# Designing a minibinder for an Entamoeba proteasome subunit

The target is proteasome subunit beta from Entamoeba.

Target sequence: MGDDISYYSGGAVVGMAGKGCVAIAADNRYGLKYQFASANFHKVFQVNKYCLFGGAGLFSDVQTMAEKVKYHANLYRLREGHDIGPEQLLNSTAHMLYKKRFQPYYMSPIIAGIDDNGNSYVCSYDYIGSPEISQVGCVGTGSNELMGMCDSFYKEGMEPEELVEAVGQCLLAAENRDAFSGWGVEVYLLTRDNLTIYNMKPRQD

Starting binder sequence: GLDGWEINIRTIFYDDESGEFDVIEVELDPEPDYVEVKIRLYNAPVLDIDDSDLIDSLSFKIPASAYDSFLKAIRKALNS

Structure prediction before any mutation:
Amino acid sequence: MGDDISYYSGGAVVGMAGKGCVAIAADNRYGLKYQFASANFHKVFQVNKYCLFGGAGLFSDVQTMAEKVKYHANLYRLREGHDIGPEQLLNSTAHMLYKKRFQPYYMSPIIAGIDDNGNSYVCSYDYIGSPEISQVGCVGTGSNELMGMCDSFYKEGMEPEELVEAVGQCLLAAENRDAFSGWGVEVYLLTRDNLTIYNMKPRQD
Amino acid sequence: GLDGWEINIRTIFYDDESGEFDVIEVELDPEPDYVEVKIRLYNAPVLDIDDSDLIDSLSFKIPASAYDSFLKAIRKALNS
Repeated sequence: MGDDISYYSGGAVVGMAGKGCVAIAADNRYGLKYQFASANFHKVFQVNKYCLFGGAGLFSDVQTMAEKVKYHANLYRLREGHDIGPEQLLNSTAHMLYKKRFQPYYMSPIIAGIDDNGNSYVCSYDYIGSPEISQVGCVGTGSNELMGMCDSFYKEGMEPEELVEAVGQCLLAAENRDAFSGWGVEVYLLTRDNLTIYNMKPRQD
Repeated sequence: GLDGWEINIRTIFYDDESGEFDVIEVELDPEPDYVEVKIRLYNAPVLDIDDSDLIDSLSFKIPASAYDSFLKAIRKALNS
């Protein structure tokens, strides 16, 4: 039980905003010991065409929170006749976390998205739903140290290619400092035109 | 740089008219002297794509010294 929690609760998630684009990146720390389990373990999810969700913490709570956020977005679409935007999704996510503050989800989410005007949003939360809206957000293991690294890579108004490089370099640098270096990273890059998913791993020799 | 790393890139385009997804996948597998490049094009009604959704593929090698410049070019092309 304790071993399973430690293997599912590690890792970090980073979100960054660029010019008309957002990215959420996560490490793949849980590879070798539970290979079949890692095939179904994702920390980043697309909520709708213009919004992403990422989460770090207890795997079952990340999964549950992602499902609830997607469900909320689907209900919003049915009621309103259009997709929920990132600003409304940020508020809904805060409420979902705060509602359970006495029996909290043991995880911290990041929401990233692009609104109808092309404005990019990134918001990270603590476990009870306190939002931090910024161009850079980090949650999970070592997130304070990771934030310092991300601030050094961040530039105002990054194009999509630059944004992927920035978030990827932050996580790759952090991964090289871990005992299990070589797990690789996954980056979700969202623009209003497409979703691009990068999987990047050191060579396995 | 990311040269020397195995990289898989999937760019997903949703076609509003057909309701299907076009997926361009680029796989970069570096070796000491060269990088093996695989480019695959898929069209599928859902994002859980498999071999039956494959439309076309291309495989070739580039010198290892060209990895960084090729990677930068392909990432820019996929995000344009």

All structures and binding effects described here are computed predictions, not measurements.

## Ile9→Val + Glu31→Ala

Is the Ile9→Val + Glu31→Ala variant predicted to bind more or less avidly than the starting design?

Far less avidly. Val9, in the binder's first strand, still rests against target Tyr198. In the second strand, however, Ala31 cannot make glutamate's salt bridge to target Arg203, and Pro30 loses its backbone hydrogen bond to that arginine. Either mutation could be responsible, and the starting design remains the working design.

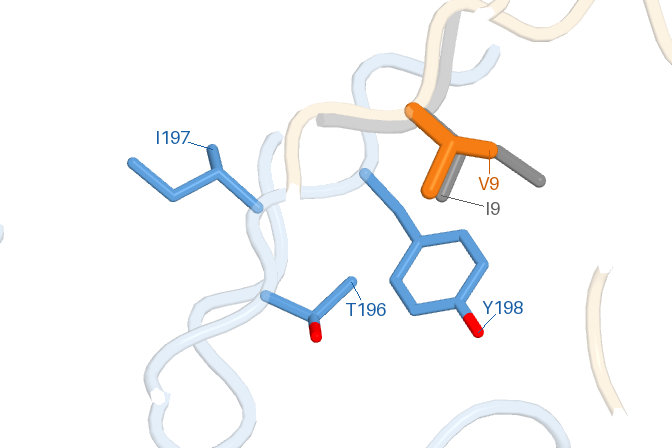
Ile9→Val near target Thr196, Ile197 and Tyr198, with the old side chain gray, the new one orange and target residues blue. Each close-up shows one of several predicted models, with close polar atoms joined by dashes; the text goes by what most predictions agree on, which may be fewer bonds.

## Glu6→Tyr + Asn8→Val

Would Glu6→Tyr + Asn8→Val hurt how the binder sticks?

No, little effect is predicted, although the pose shifts. The first strand slips along the target: position 6 trades its backbone partner Lys201 for Asn199, and position 8 trades Asn199 for Ile197. Binder Trp5 leaves target Leu172, while binder Arg75 gains a hydrogen bond to target Tyr198. Neither mutation is kept.

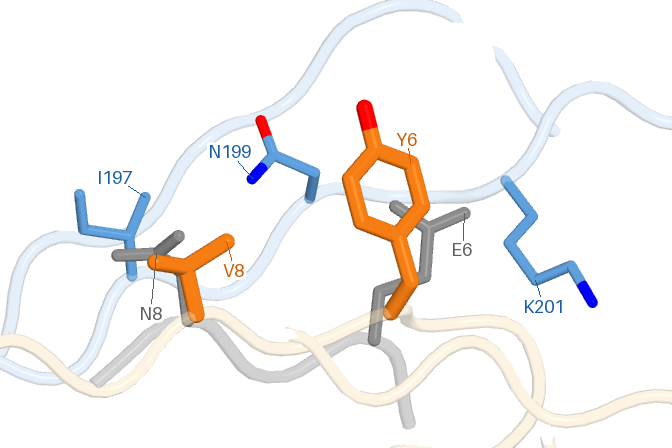
Glu6→Tyr + Asn8→Val near target Ile197, Asn199 and Lys201, with the old binder laid onto the new pose.

## Arg10→Lys

Does Arg10→Lys improve on the working design?

No, predicted binding is on a par. This strand position hydrogen-bonds to target Ile197 through its backbone, which either positive residue can do. Arg10 stays.

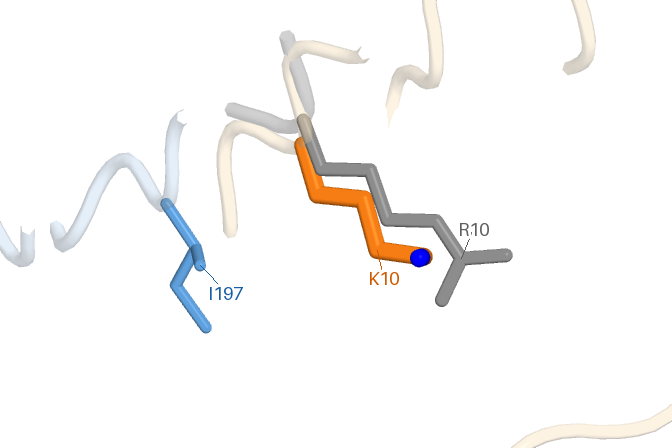
Arg10→Lys beside target Ile197.

## Asp16→Glu

Can the Asp16→Glu variant out-bind the working design?

No, it is predicted to tie. Asp16, in a binder loop, only grazes target Lys49, whereas the longer glutamate forms a salt bridge. Exposed ion pairs often gain little because water competes for both partners, which may apply here. The mutation is dropped.

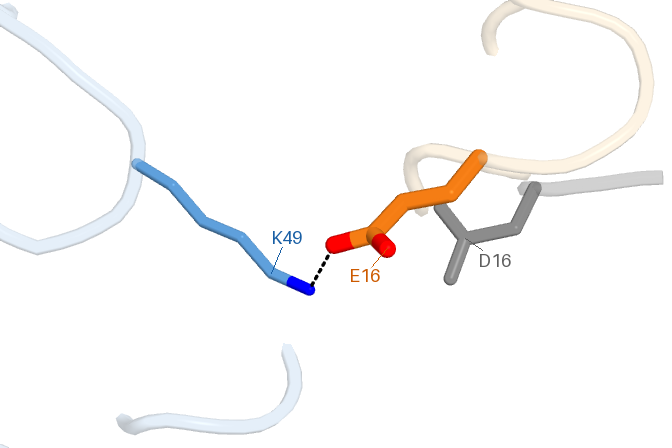
Asp16→Glu beside target Lys49.

## Lys76→Arg

In what direction, if any, would Lys76→Arg move binding?

Predicted binding stays put. From the binder's helix, both positive side chains merely brush target Glu161, so Lys76 is retained.

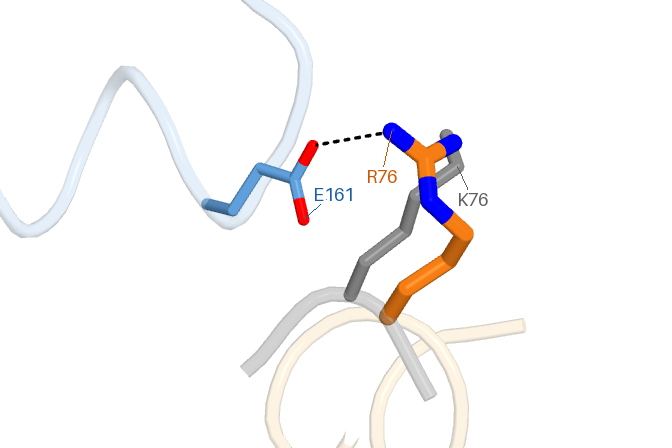
Lys76→Arg near target Glu161.

## Trp5→Met + Arg75→Met

Is Trp5→Met + Arg75→Met worth making?

Probably, yes: a gain in binding is predicted. Met5, in the first strand, keeps tryptophan's contacts with target Leu172, Met200, Lys201 and Pro202. In the helix, Met75 gives up arginine's salt bridge to target Glu165 but lies against Glu161 and Val164 as well as Tyr198.

Binder Gly1 also gains a backbone hydrogen bond to target Gln169, and binder Leu2 and Lys76 settle against target Glu165 and Glu161, respectively, though Pro30 loses its hydrogen bond to target Arg203. Flexible, nonpolar methionines may let the surfaces fit more closely, but their contributions cannot be separated. Both enter the working design.

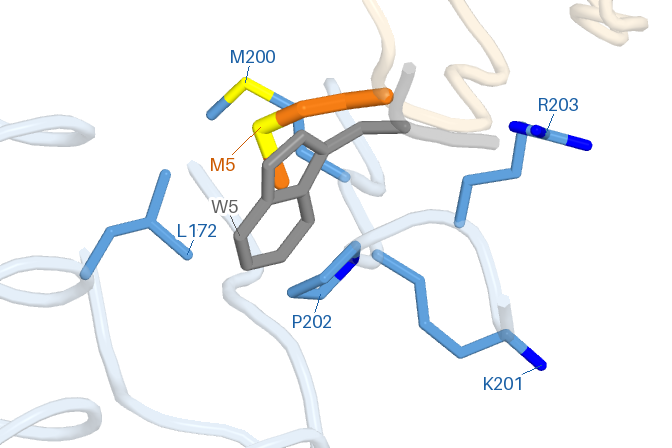
Trp5→Met among target Leu172, Met200, Lys201, Pro202 and Arg203.

## Leu2→Phe + Glu6→Gly

Does the Leu2→Phe + Glu6→Gly variant bind more or less avidly than the working design?

About equally, by prediction. Leu2, in the binder's opening loop, touches target Glu165 and Met200, and the larger phenylalanine also reaches Gly168, Gln169 and Leu172. Gly6 preserves the backbone bond to target Lys201. Glycine's flexibility tends to weaken strands and might offset the added contact. The pair is set aside.

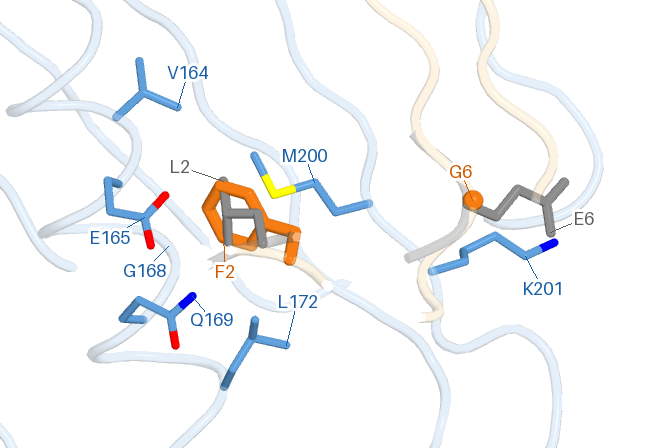
Leu2→Phe + Glu6→Gly near target Glu165, Gly168, Gln169, Leu172, Met200 and Lys201.

## Arg10→Asn + Leu78→Phe

Would Arg10→Asn + Leu78→Phe hurt binding?

No real effect is expected. Asn10 maintains the backbone pairing with target Ile197. In the helix, Leu78 hardly meets target Asn194, while Phe78 makes a backbone hydrogen bond to it. Binder Thr11, meanwhile, loses its hold on target Thr196. The working design is unchanged.

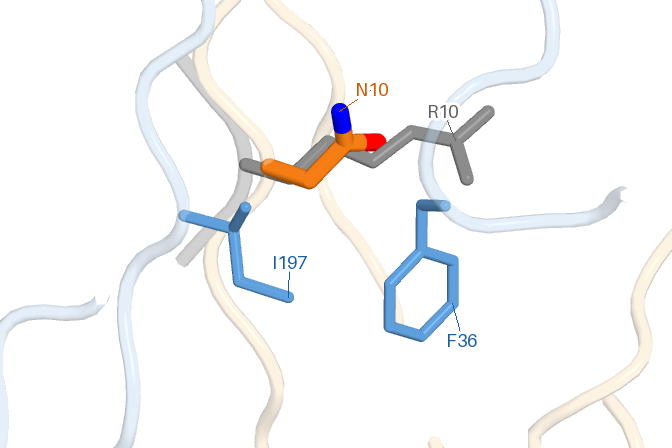
Arg10→Asn with target Phe36 and Ile197.

## Leu2→Phe + Arg10→Lys

Does Leu2→Phe + Arg10→Lys bind better than the working design?

Yes, predicted binding improves. Phe2 again spreads across target Glu165, Gly168, Gln169, Leu172 and Met200, and binder Gly1 adds a backbone hydrogen bond to Glu165. Gly168 has no side chain, which plausibly leaves room for a flat ring.

Lys10 keeps the bond to target Ile197. It was neutral alone in an earlier round, which points toward Phe2, but phenylalanine is never tested by itself. Both mutations are carried forward.

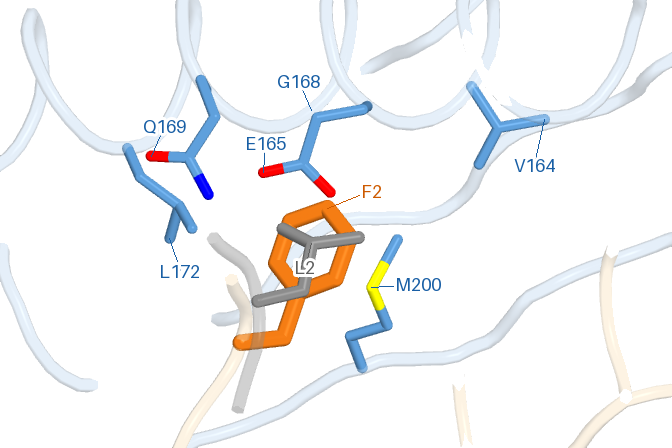
Leu2→Phe against target Val164, Glu165, Gly168, Gln169, Leu172 and Met200.

## Met75→Tyr + Leu78→Phe

Can Met75→Tyr + Leu78→Phe out-bind the working design?

No, it is predicted to fall short. Tyr75 still touches target Glu161 but exchanges Val164 and Tyr198 for Pro160 and Leu189, while Phe78 only skims target Asn194. Binder Thr11 and Lys76 also lose contacts. The rigid tyrosine may fit this patch less well than methionine, though the paired change leaves that uncertain. Both are discarded.

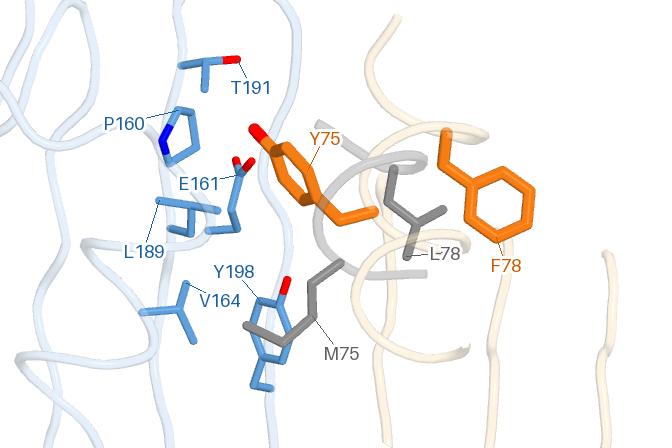
Met75→Tyr + Leu78→Phe near target Pro160, Glu161, Val164, Leu189, Thr191 and Tyr198.

## Thr11→Asn

Which way, if any, would Thr11→Asn move binding?

Upward, according to the prediction. Thr11, in the first strand, nestles against target Asn194 and Thr196 and hydrogen-bonds to the latter. Asn11 keeps only the hydrogen bond, so the contacts do not explain the gain. Asn11 joins the working design.

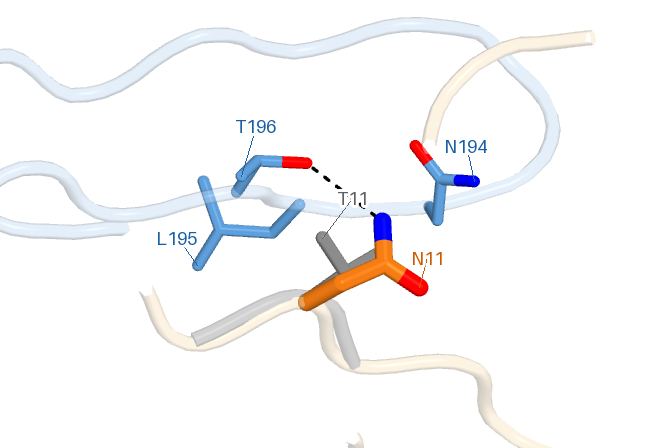
Thr11→Asn beside target Asn194, Leu195 and Thr196.

## Glu6→Pro + Phe13→Asp

Is Glu6→Pro + Phe13→Asp worth adopting?

Probably not, as binding is predicted to fall. Pro6 retains a backbone bond to target Lys201 but leans on Arg203 instead, and binder Pro30 loses its contact with that arginine. Asp13, like the phenylalanine it replaces, scarcely reaches target Asp193 and Asn194. Proline may strain the strand, or aspartate may be unwelcome near Asp193. Neither is kept.

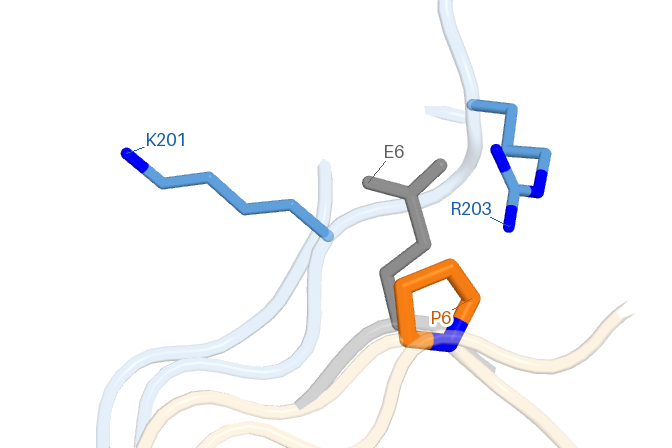
Glu6→Pro near target Lys201 and Arg203.

## Pro30→Ala

Does the Pro30→Ala variant bind more or less avidly than the working design?

Less avidly, by prediction. The proline ring in the binder's second strand sits against target Arg203, which the smaller alanine hardly reaches. Losing that contact, or proline's rigidity, may outweigh a new hydrogen bond from binder Asn79 to target Tyr198. Pro30 stays.

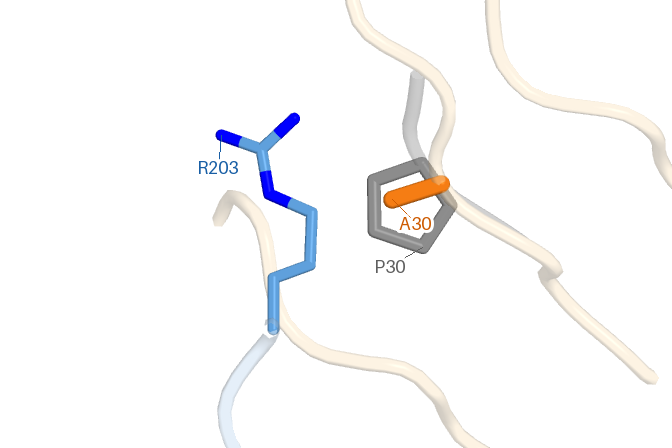
Pro30→Ala beside target Arg203.

## Phe2→Tyr + Glu31→Tyr

Would Phe2→Tyr + Glu31→Tyr hurt binding?

Yes, it is predicted to hurt. Tyr2 holds target Glu165 and Met200 but lets go of Gly168, Gln169 and Leu172, and binder Gly1 loses both backbone hydrogen bonds. Tyr31 lies against target Arg203 and hydrogen-bonds to it, where Glu31 makes only a glancing contact in the working design. The added hydroxyl at position 2 may be hard to accommodate, although it is not tested alone. The pair is dropped.

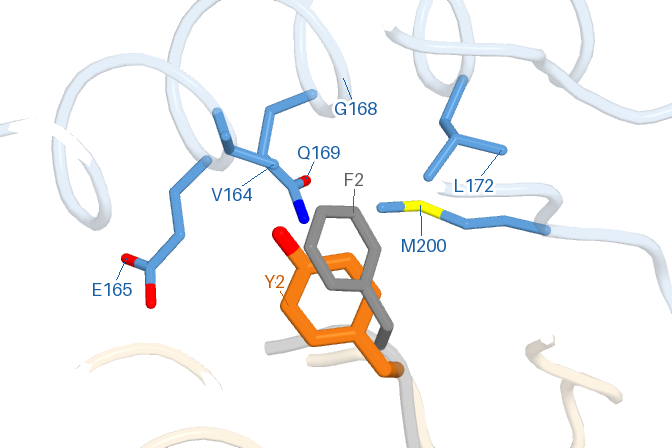
Phe2→Tyr near target Val164, Glu165, Gly168, Gln169, Leu172 and Met200.

## Leu47→Gln + Leu71→Phe

Does Leu47→Gln + Leu71→Phe improve on the working design?

No, modelled binding is comparable. Neither leucine contacts the target consistently. Gln47, in a loop, brushes target Gln46 and Leu195, and Phe71, in the helix, meets target Tyr198. These extra contacts bring no evident benefit, so the leucines remain.

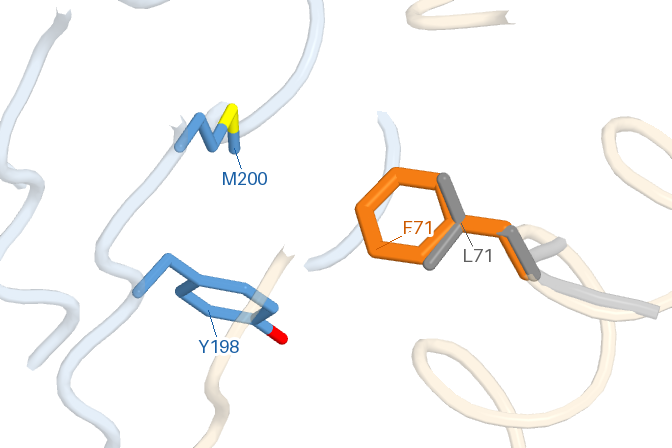
Leu71→Phe near target Tyr198 and Met200.

## Pro30→Leu

Can the Pro30→Leu variant out-bind the working design?

No, it falls short in the prediction. Leucine is larger than alanine yet also makes little contact with target Arg203. This suggests that proline's shape or backbone constraint matters more than nonpolar bulk. Pro30 is retained.

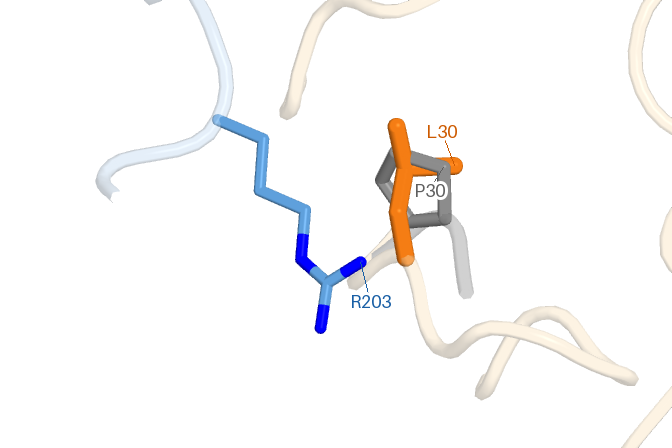
Pro30→Leu beside target Arg203.

## The resulting design

The best design carries Leu2→Phe, Trp5→Met, Arg10→Lys, Thr11→Asn and Arg75→Met. It is predicted to bind far better than the starting design, with a confidently modelled interface.

Final binder sequence: GFDGMEINIKNIFYDDESGEFDVIEVELDPEPDYVEVKIRLYNAPVLDIDDSDLIDSLSFKIPASAYDSFLKAIMKALNS

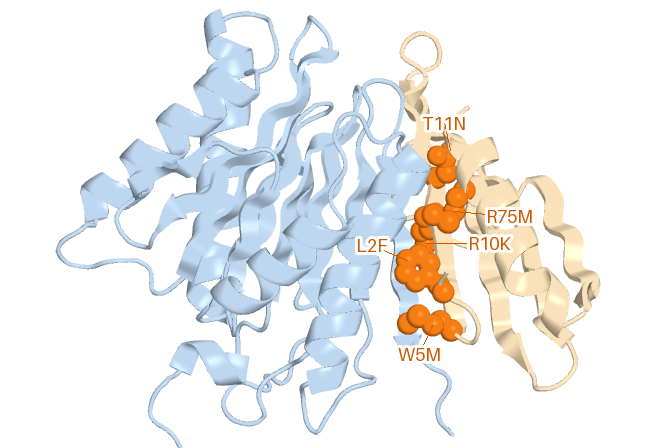
The whole final complex, with the target pale blue, the binder pale orange and side chains that differ from the start as orange spheres.

## What this target wants from a binder

The predictions favor a binder strand whose positions 6, 8, 10 and 12 pair through the backbone with target Lys201, Asn199, Ile197 and Leu195. Position 10 tolerates arginine, lysine or asparagine. Between these positions, Ile7 and Ile9 cover target Met200 and Tyr198, and asparagine is preferred to threonine at position 11, beside target Thr196.

Nonpolar side chains appear to suit the patches between the target's strand and helix. The favored combination places Phe2 over target Gly168 and Leu172, Met5 against Leu172 and Met200, and Met75 against Val164 and Tyr198. Gly1 adds backbone bonds to the target helix, and Pro30 rests on target Arg203.

The predictions argue against replacing Pro30 with alanine or leucine. They also disfavor Ile9→Val + Glu31→Ala most strongly, followed by the pairs containing Tyr2, Pro6 or Tyr75, though blame within each pair is unresolved. Extra contacts at the margins, such as the Glu16 salt bridge, bring no predicted gain.